Q: The target is a polymerase beta nucleotidyltransferase domain-containing protein from Bacteroidota, and the binder is an antibody Fv.

Target sequence: MTNTGLNNLDIKKIQSVFNLHQEIEKAILFGSRAKGNYKTASDIDLTLVGTNLTLTIQQEIENELDDLLLPYKFDISIYHTISSIELLNHIERVGQLFFQKEKANS

Starting binder: VH: QVQLVQSGAEVKKPGSSVKVSCKASGGTFSYIFIHWVRQAPGQGLEWIGRILLIYGDTNYNQKFKGRATITADKSTSTAYMELSSLRSEDTAVYYCARLEHLGNGLFAYWGQGTLVTVSS VL: QIQLTQSPSSLSASVGDRVTITCSASSSVGFIYWYQQKPGKAPKAWIYYTSNLESGVPSRFSGSGSGTDYTLTISSLQPEDFATYYCQQSWDEPWTFGGGTKVEIK

Co-folded model of the target and the binder:
Amino acid sequence: MTNTGLNNLDIKKIQSVFNLHQEIEKAILFGSRAKGNYKTASDIDLTLVGTNLTLTIQQEIENELDDLLLPYKFDISIYHTISSIELLNHIERVGQLFFQKEKANS
Amino acid sequence: QVQLVQSGAEVKKPGSSVKVSCKASGGTFSYIFIHWVRQAPGQGLEWIGRILLIYGDTNYNQKFKGRATITADKSTSTAYMELSSLRSEDTAVYYCARLEHLGNGLFAYWGQGTLVTVSS
Amino acid sequence: QIQLTQSPSSLSASVGDRVTITCSASSSVGFIYWYQQKPGKAPKAWIYYTSNLESGVPSRFSGSGSGTDYTLTISSLQPEDFATYYCQQSWDEPWTFGGGTKVEIK
């Protein structure tokens, strides 16, 4: 990742939450933080990729992120449920890999 | 594993059309973009356009708007690029490519290329 | 449309030389990508988000830059580095590539 306005300690804490959920294959940062035009109060916009992700799992993740007590508002979505063509194009153009699950083999 | 397999080389006359296919396998087809890029002999890379497969949304380099048509058939996991009113300067290798939709941000997967030769 | 200008268009250098290739954008972008292409083959992803090497890319390659000015550097040129290198932006459609830099070994 580059020029996101997030410090490494906070990134590691957020990634640790994602590591608890085997259904998350990847998490992609988008929005102003991915573009480098964020403000201090800008949301952390993340879309989660994984065929087994559900709204229930998303709610668990949101609660666990809340429990970190970080000074950020998270906007979490599941990639394959996004219907906005504009959003999908934005993610493709400027999205940055935030988390990738380690694979046992390639 | 993601693979993009393209249709074979074609020889065309000026004024005709060509339709190149790109069959995707080994991954999720519906929520990705397929891009088309060409390279004339000894020249650089040129973006033609792209399609978002699930909704069929397209955008084209203005250079090709009106001549290029990108489509997809979800039932066969195949994208198509058709170029009409061919001229000799359209002689090129035509590639399909896709990003890792998971945020890598670059063309991680390329088809093998399709040579289209336009000659009289 | 964002134009990318690569310089030089070609170069010849000896094994062991330091090689620098530049990519200038007509307007600011957040990051760029680099590809290596050998004759008769499709381009190969090489560097992403300006400075991150793809898996398998030797550590003698590096990328840097911001805004409109970007570079790819080979610290000690090797015979297998014979190729044409392209920069690419995804910031706005149409996506554009630099004109390429052909690297030849004397």

Where do they meet?

A: Mainly along the target's largely helical stretch from Y79 to L97, with K26, I28 and K35 nearby. All structures and binding effects here are computed, not measured. Numbering is sequential along each chain, and residues without a heavy-chain or light-chain label are the target's. Each round alters the parent, the best design so far.

Q: Does heavy-chain Y55Q reduce binding to the target?

A: Yes, predicted binding falls sharply. The tyrosine, in CDR-H2, lies against S83, I85 and L88, whereas glutamine only grazes S83 and I85. The smaller amide probably covers this mostly hydrophobic patch poorly.

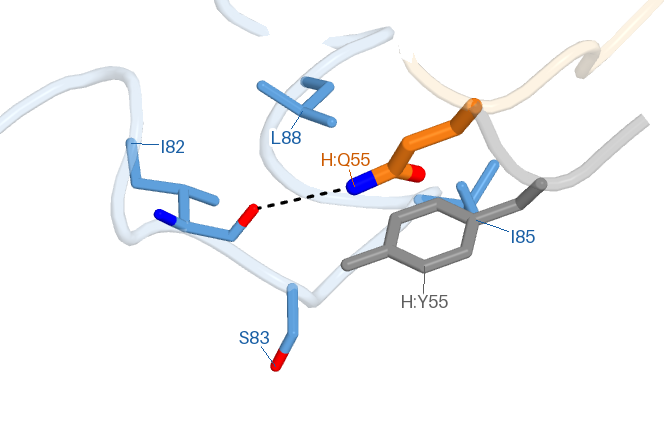
Heavy-chain Y55Q near I82, S83, I85 and L88, with the old side chain gray, the new one orange and target residues blue. Each close-up shows one of several predicted models, with close polar atoms joined by dashes; some don't hold up in repeat predictions, and the text doesn't count them.

Q: Which way does heavy-chain L52V shift affinity?

A: Downward; affinity likely drops. Leucine rests on I85 and L88, while valine makes no lasting contact. One carbon shorter, it seems unable to reach them.

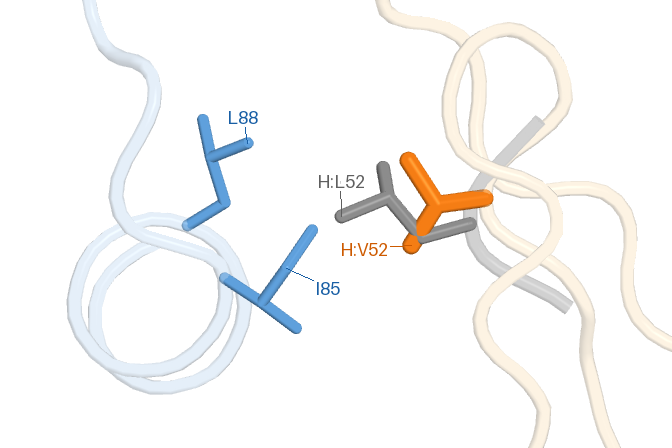
Heavy-chain L52V beside target I85 and L88.

Q: How does light-chain E93H compare with the parent?

A: It probably underperforms. Glutamate hydrogen-bonds to N89, despite sitting near the similarly charged E92. Histidine only brushes E92 and R93, and light-chain W95 comes off R93. These losses apparently outweigh both the relieved repulsion and a new salt bridge from heavy-chain R50 to E92.

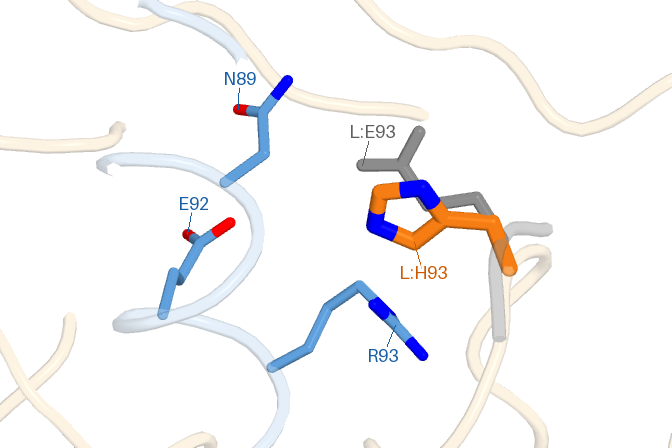
Light-chain E93H with target N89, E92 and R93.

Q: Do heavy-chain Y31V and F33Y together reduce binding?

A: Yes, the predicted loss is large. In the parent's CDR-H1, the tyrosine contacts and hydrogen-bonds with Y79 and H80, while the phenylalanine covers L88, N89 and E92. The variant cannot be placed reliably, so neither replacement can be singled out.

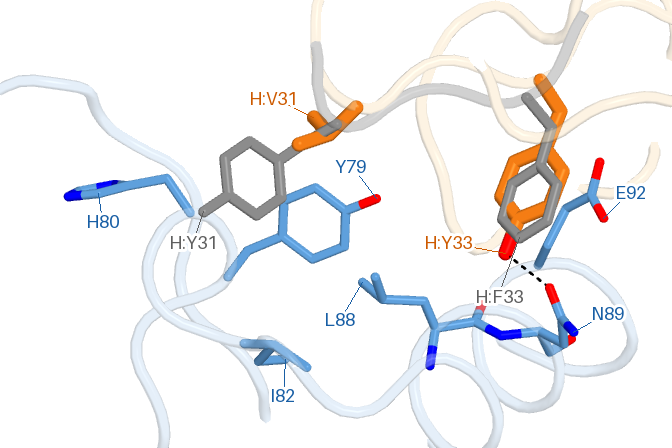
Heavy-chain Y31V and F33Y with target Y79, H80, L88, N89 and E92.

Q: Predict how heavy-chain Y31I with F33E shifts affinity.

A: Downward; it likely drops steeply, again with no dependable binding geometry. Both aromatic rings disappear, and an acid near E92 could add repulsion, though the separate effects are unknown.

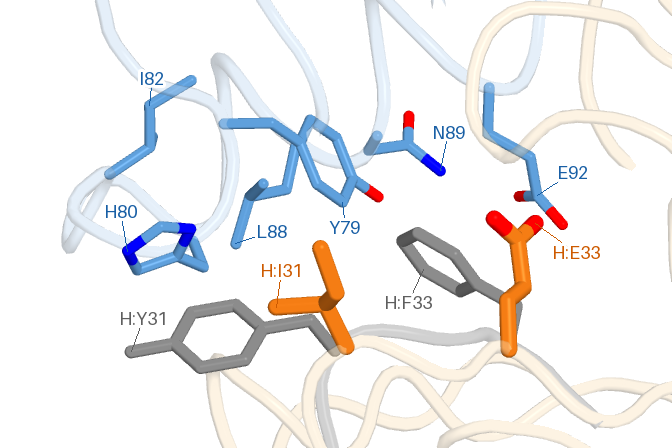
Heavy-chain Y31I and F33E laid onto the parent's pose, near target Y79, H80, L88, N89 and E92.

Q: Evaluate heavy-chain R50E against the parent.

A: It probably does worse. Arginine only skims N89, but glutamate brings negative charge close to E92. Heavy-chain F33 and light-chain E93 also lose their hold on N89, suggesting that repulsion unsettles the surrounding contacts.

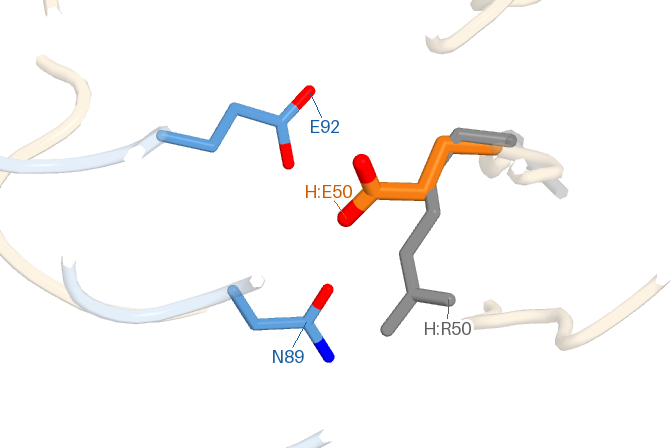
Heavy-chain R50E beside target N89 and E92.

Q: Does heavy-chain L102I reduce binding?

A: No, predicted binding holds. Leucine, in CDR-H3, touches K26, I28 and V49. Isoleucine touches V49 and Y79, while heavy-chain H101 picks up K26. It looks like an even trade, and the starting design remains the parent.

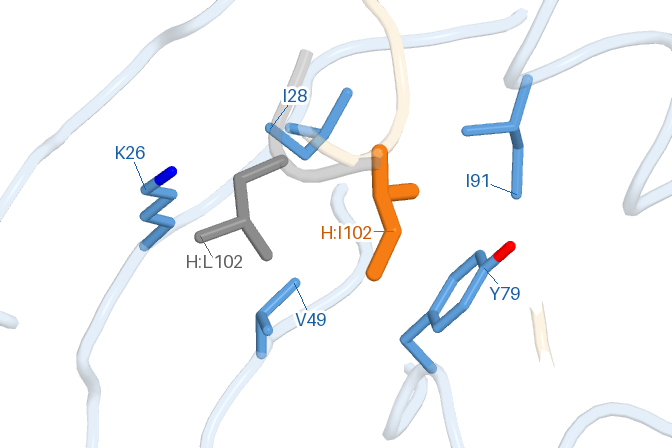
Heavy-chain L102I among target K26, I28, V49, Y79 and I91.

Q: In which direction does heavy-chain L102P move affinity?

A: Upward; affinity likely rises. Proline gives up leucine's contacts with K26, I28 and V49 and settles against Y79. Heavy-chain H101 reaches K26, and heavy-chain G103 gains a backbone-to-backbone hydrogen bond with I91. Proline restricts backbone rotation, so it may favor a loop shape that makes this bond, which isoleucine does not bring. This becomes the parent.

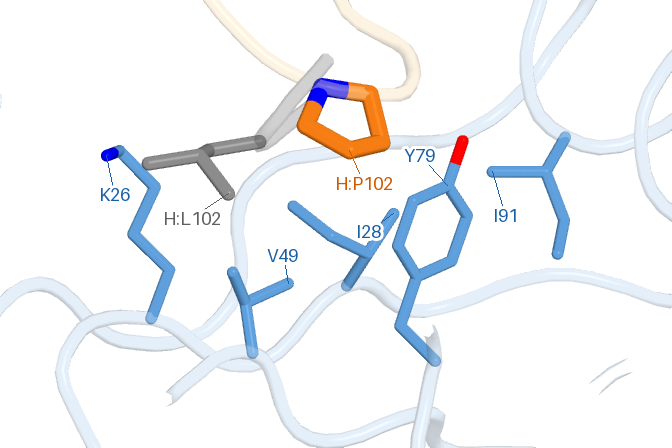
Heavy-chain L102P among target K26, I28, V49, Y79 and I91.

Q: How does heavy-chain Y55R fare against this parent?

A: It probably matches it, and is not kept. Tyrosine here leans on I85; arginine instead lies along S83 and hydrogen-bonds to the backbone of I82 and S83. Its long reach and polar tip may compensate for the missing ring in a way glutamine cannot.

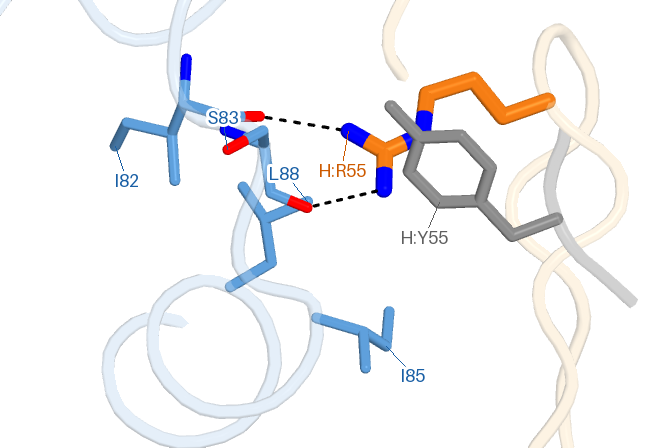
Heavy-chain Y55R with target I82, S83, I85 and L88.

Q: Does light-chain G30Y reduce binding?

A: Yes, a large drop is predicted. Glycine has no stable contact, and tyrosine only grazes T2 and N3. Meanwhile, light-chain F31 leaves V94, and light-chain Y49 and S90 lose hydrogen bonds to the backbone of G95 and R93, respectively. The bulk seems to displace the light chain from this stretch.

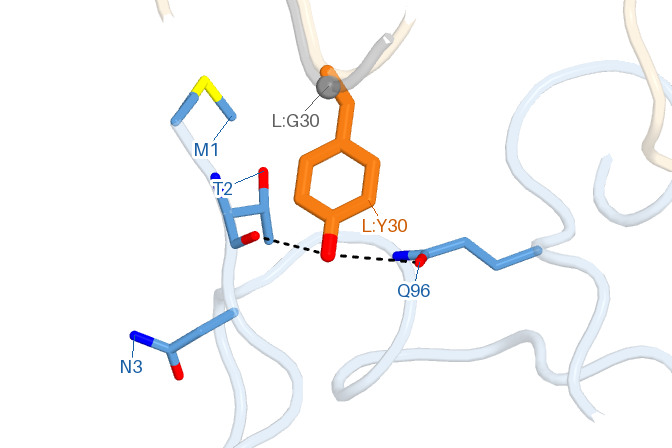
Light-chain G30Y near target M1, T2, N3 and Q96, with the parent laid onto the new pose.

Q: Predict the direction in which heavy-chain I54S shifts affinity.

A: Neither direction; affinity is likely unchanged. Neither side chain holds a contact with the target, which may explain why a small polar residue can stand in for a hydrophobic one. The parent keeps isoleucine.

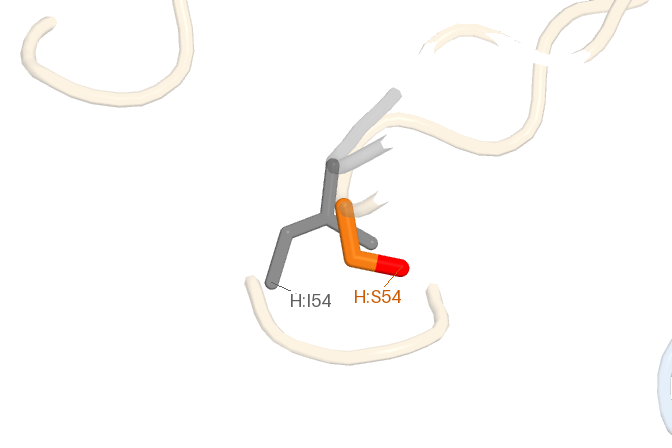
Heavy-chain I54S, with no target residue close enough to draw.

Q: Evaluate heavy-chain E100D combined with light-chain E93K.

A: It probably falls far short of the parent. There, the heavy-chain glutamate has no persistent contact, and the light-chain one merely brushes N89 and R93. Shortening one and reversing the other's charge leaves no trustworthy placement. Such sparse contacts do not explain the loss.

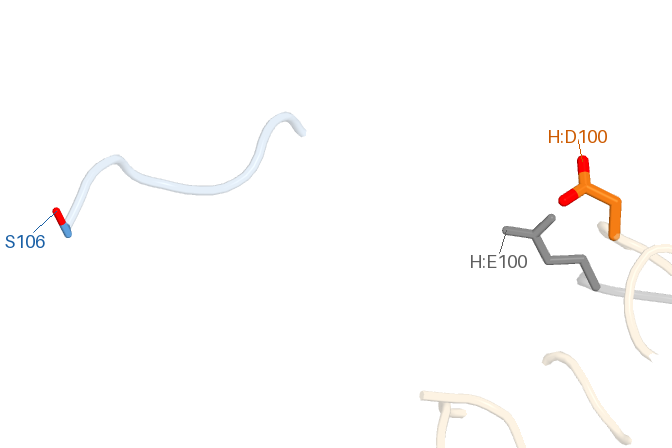
Heavy-chain E100D with target S106.

Q: Does light-chain W91R reduce binding?

A: Yes, modelled binding is much weaker. Tryptophan, in CDR-L3, sits against K35 and V94, and its backbone hydrogen-bonds to R93. The variant's placement is uncertain, but losing a broad ring while adding positive charge near K35 and R93 is a plausible cause.

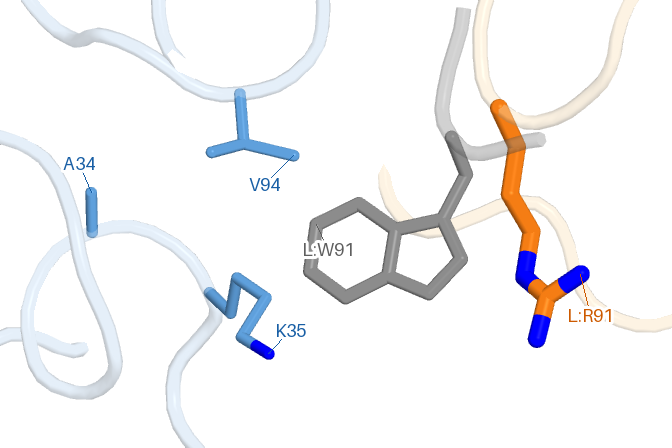
Light-chain W91R beside target A34, K35 and V94.

Q: Which way do heavy-chain H101F and light-chain Y49M together shift affinity?

A: Upward; affinity likely rises. Phenylalanine keeps histidine's contacts with K26 and L97 and adds I28, plausibly because a nonpolar ring suits those aliphatic surfaces. Methionine gives up tyrosine's hydrogen bonds to the backbone of G95 and L97, but retains Q96 and reaches M1. Neither replacement can take the credit alone, and both enter the parent.

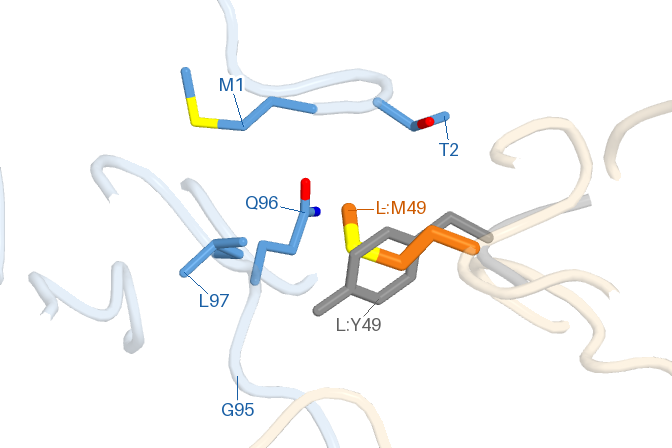
Light-chain Y49M with target M1, T2, G95, Q96 and L97.

Q: How does heavy-chain Y55F compare with that parent?

A: It probably underperforms. Without the hydroxyl, the ring keeps I85 but loses L88, and heavy-chain Y31 loses its hydrogen bonds with Y79 and H80, though it gains one to I82. Taken with glutamine and arginine, this suggests the position needs both size and a polar tip.

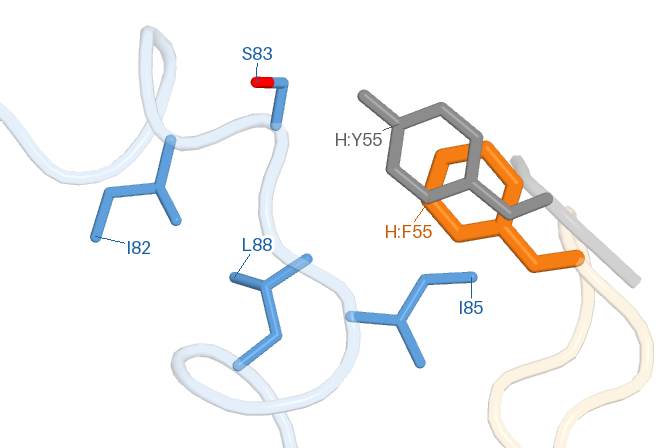
Heavy-chain Y55F with target I82, S83, I85 and L88.

Q: Does heavy-chain F33I reduce binding?

A: Yes, it is expected to weaken greatly. Phenylalanine spans L88, N89 and E92, whereas isoleucine reaches only E92, and light-chain S90 and W95 stop pressing against R93. Hydrophobicity alone seems insufficient; the flat ring probably supplies the breadth to cover this helix face.

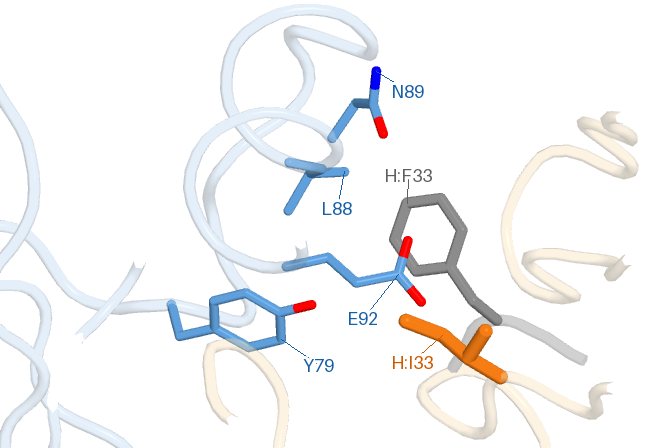
Heavy-chain F33I with target Y79, L88, N89 and E92.

Q: Predict how light-chain G30Y with M49Y shifts affinity.

A: Downward; it likely drops a long way. Where glycine only skims T2, tyrosine hydrogen-bonds to N3. The restored light-chain Y49 bonds to the backbone of L97, replacing methionine's contacts with M1 and Q96. However, heavy-chain G103 loses its bond to I91, light-chain F31 leaves V94, and light-chain S90 loses its bond to R93. The light-chain losses echo light-chain G30Y alone, making it the likelier cause, although the reversion may contribute.

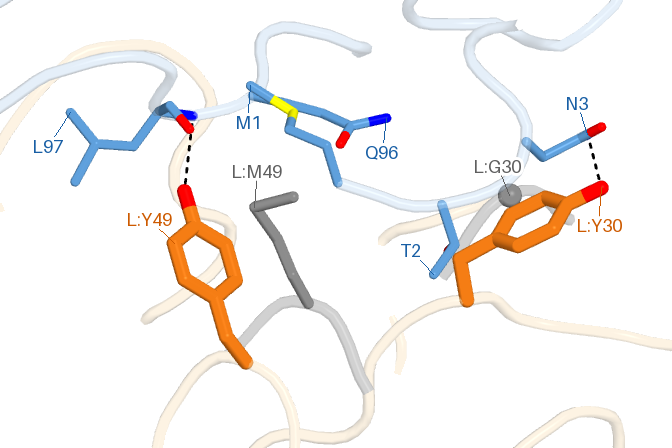
Light-chain G30Y and M49Y with target M1, T2, N3, Q96 and L97.

Q: Which design comes out best overall?

A: The one carrying heavy-chain H101F and L102P with light-chain Y49M. Its predicted binding is far better than the starting design's, with moderate confidence in the modelled interface.

Final binder: VH: QVQLVQSGAEVKKPGSSVKVSCKASGGTFSYIFIHWVRQAPGQGLEWIGRILLIYGDTNYNQKFKGRATITADKSTSTAYMELSSLRSEDTAVYYCARLEFPGNGLFAYWGQGTLVTVSS VL: QIQLTQSPSSLSASVGDRVTITCSASSSVGFIYWYQQKPGKAPKAWIYMTSNLESGVPSRFSGSGSGTDYTLTISSLQPEDFATYYCQQSWDEPWTFGGGTKVEIK

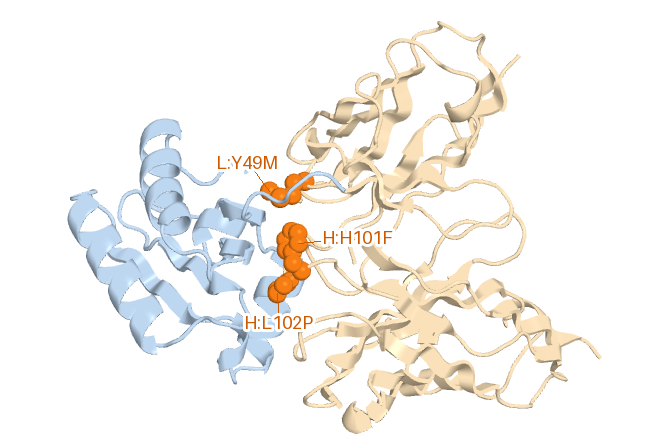
The final complex, with the target pale blue, the binder pale orange and side chains that differ from the start as orange spheres.

Q: What does this target want from a binder?

A: The predictions favor broad aromatic and hydrophobic coverage of its helices: heavy-chain Y31 on Y79 and H80, heavy-chain F33 across L88, N89 and E92, heavy-chain L52 reaching L88, and light-chain W91 on K35 and V94. Heavy-chain position 55 does best with a large, polar-tipped side chain, tyrosine or arginine. In CDR-H3 they favor heavy-chain P102, with the adjacent backbone bonded to I91, and the nonpolar combination of heavy-chain F101 with light-chain M49.

They disfavor smaller side chains at heavy-chain positions 33 and 52, an acid at heavy-chain position 50 near E92, arginine at light-chain position 91, histidine in place of light-chain E93, and a bulky ring in place of light-chain G30.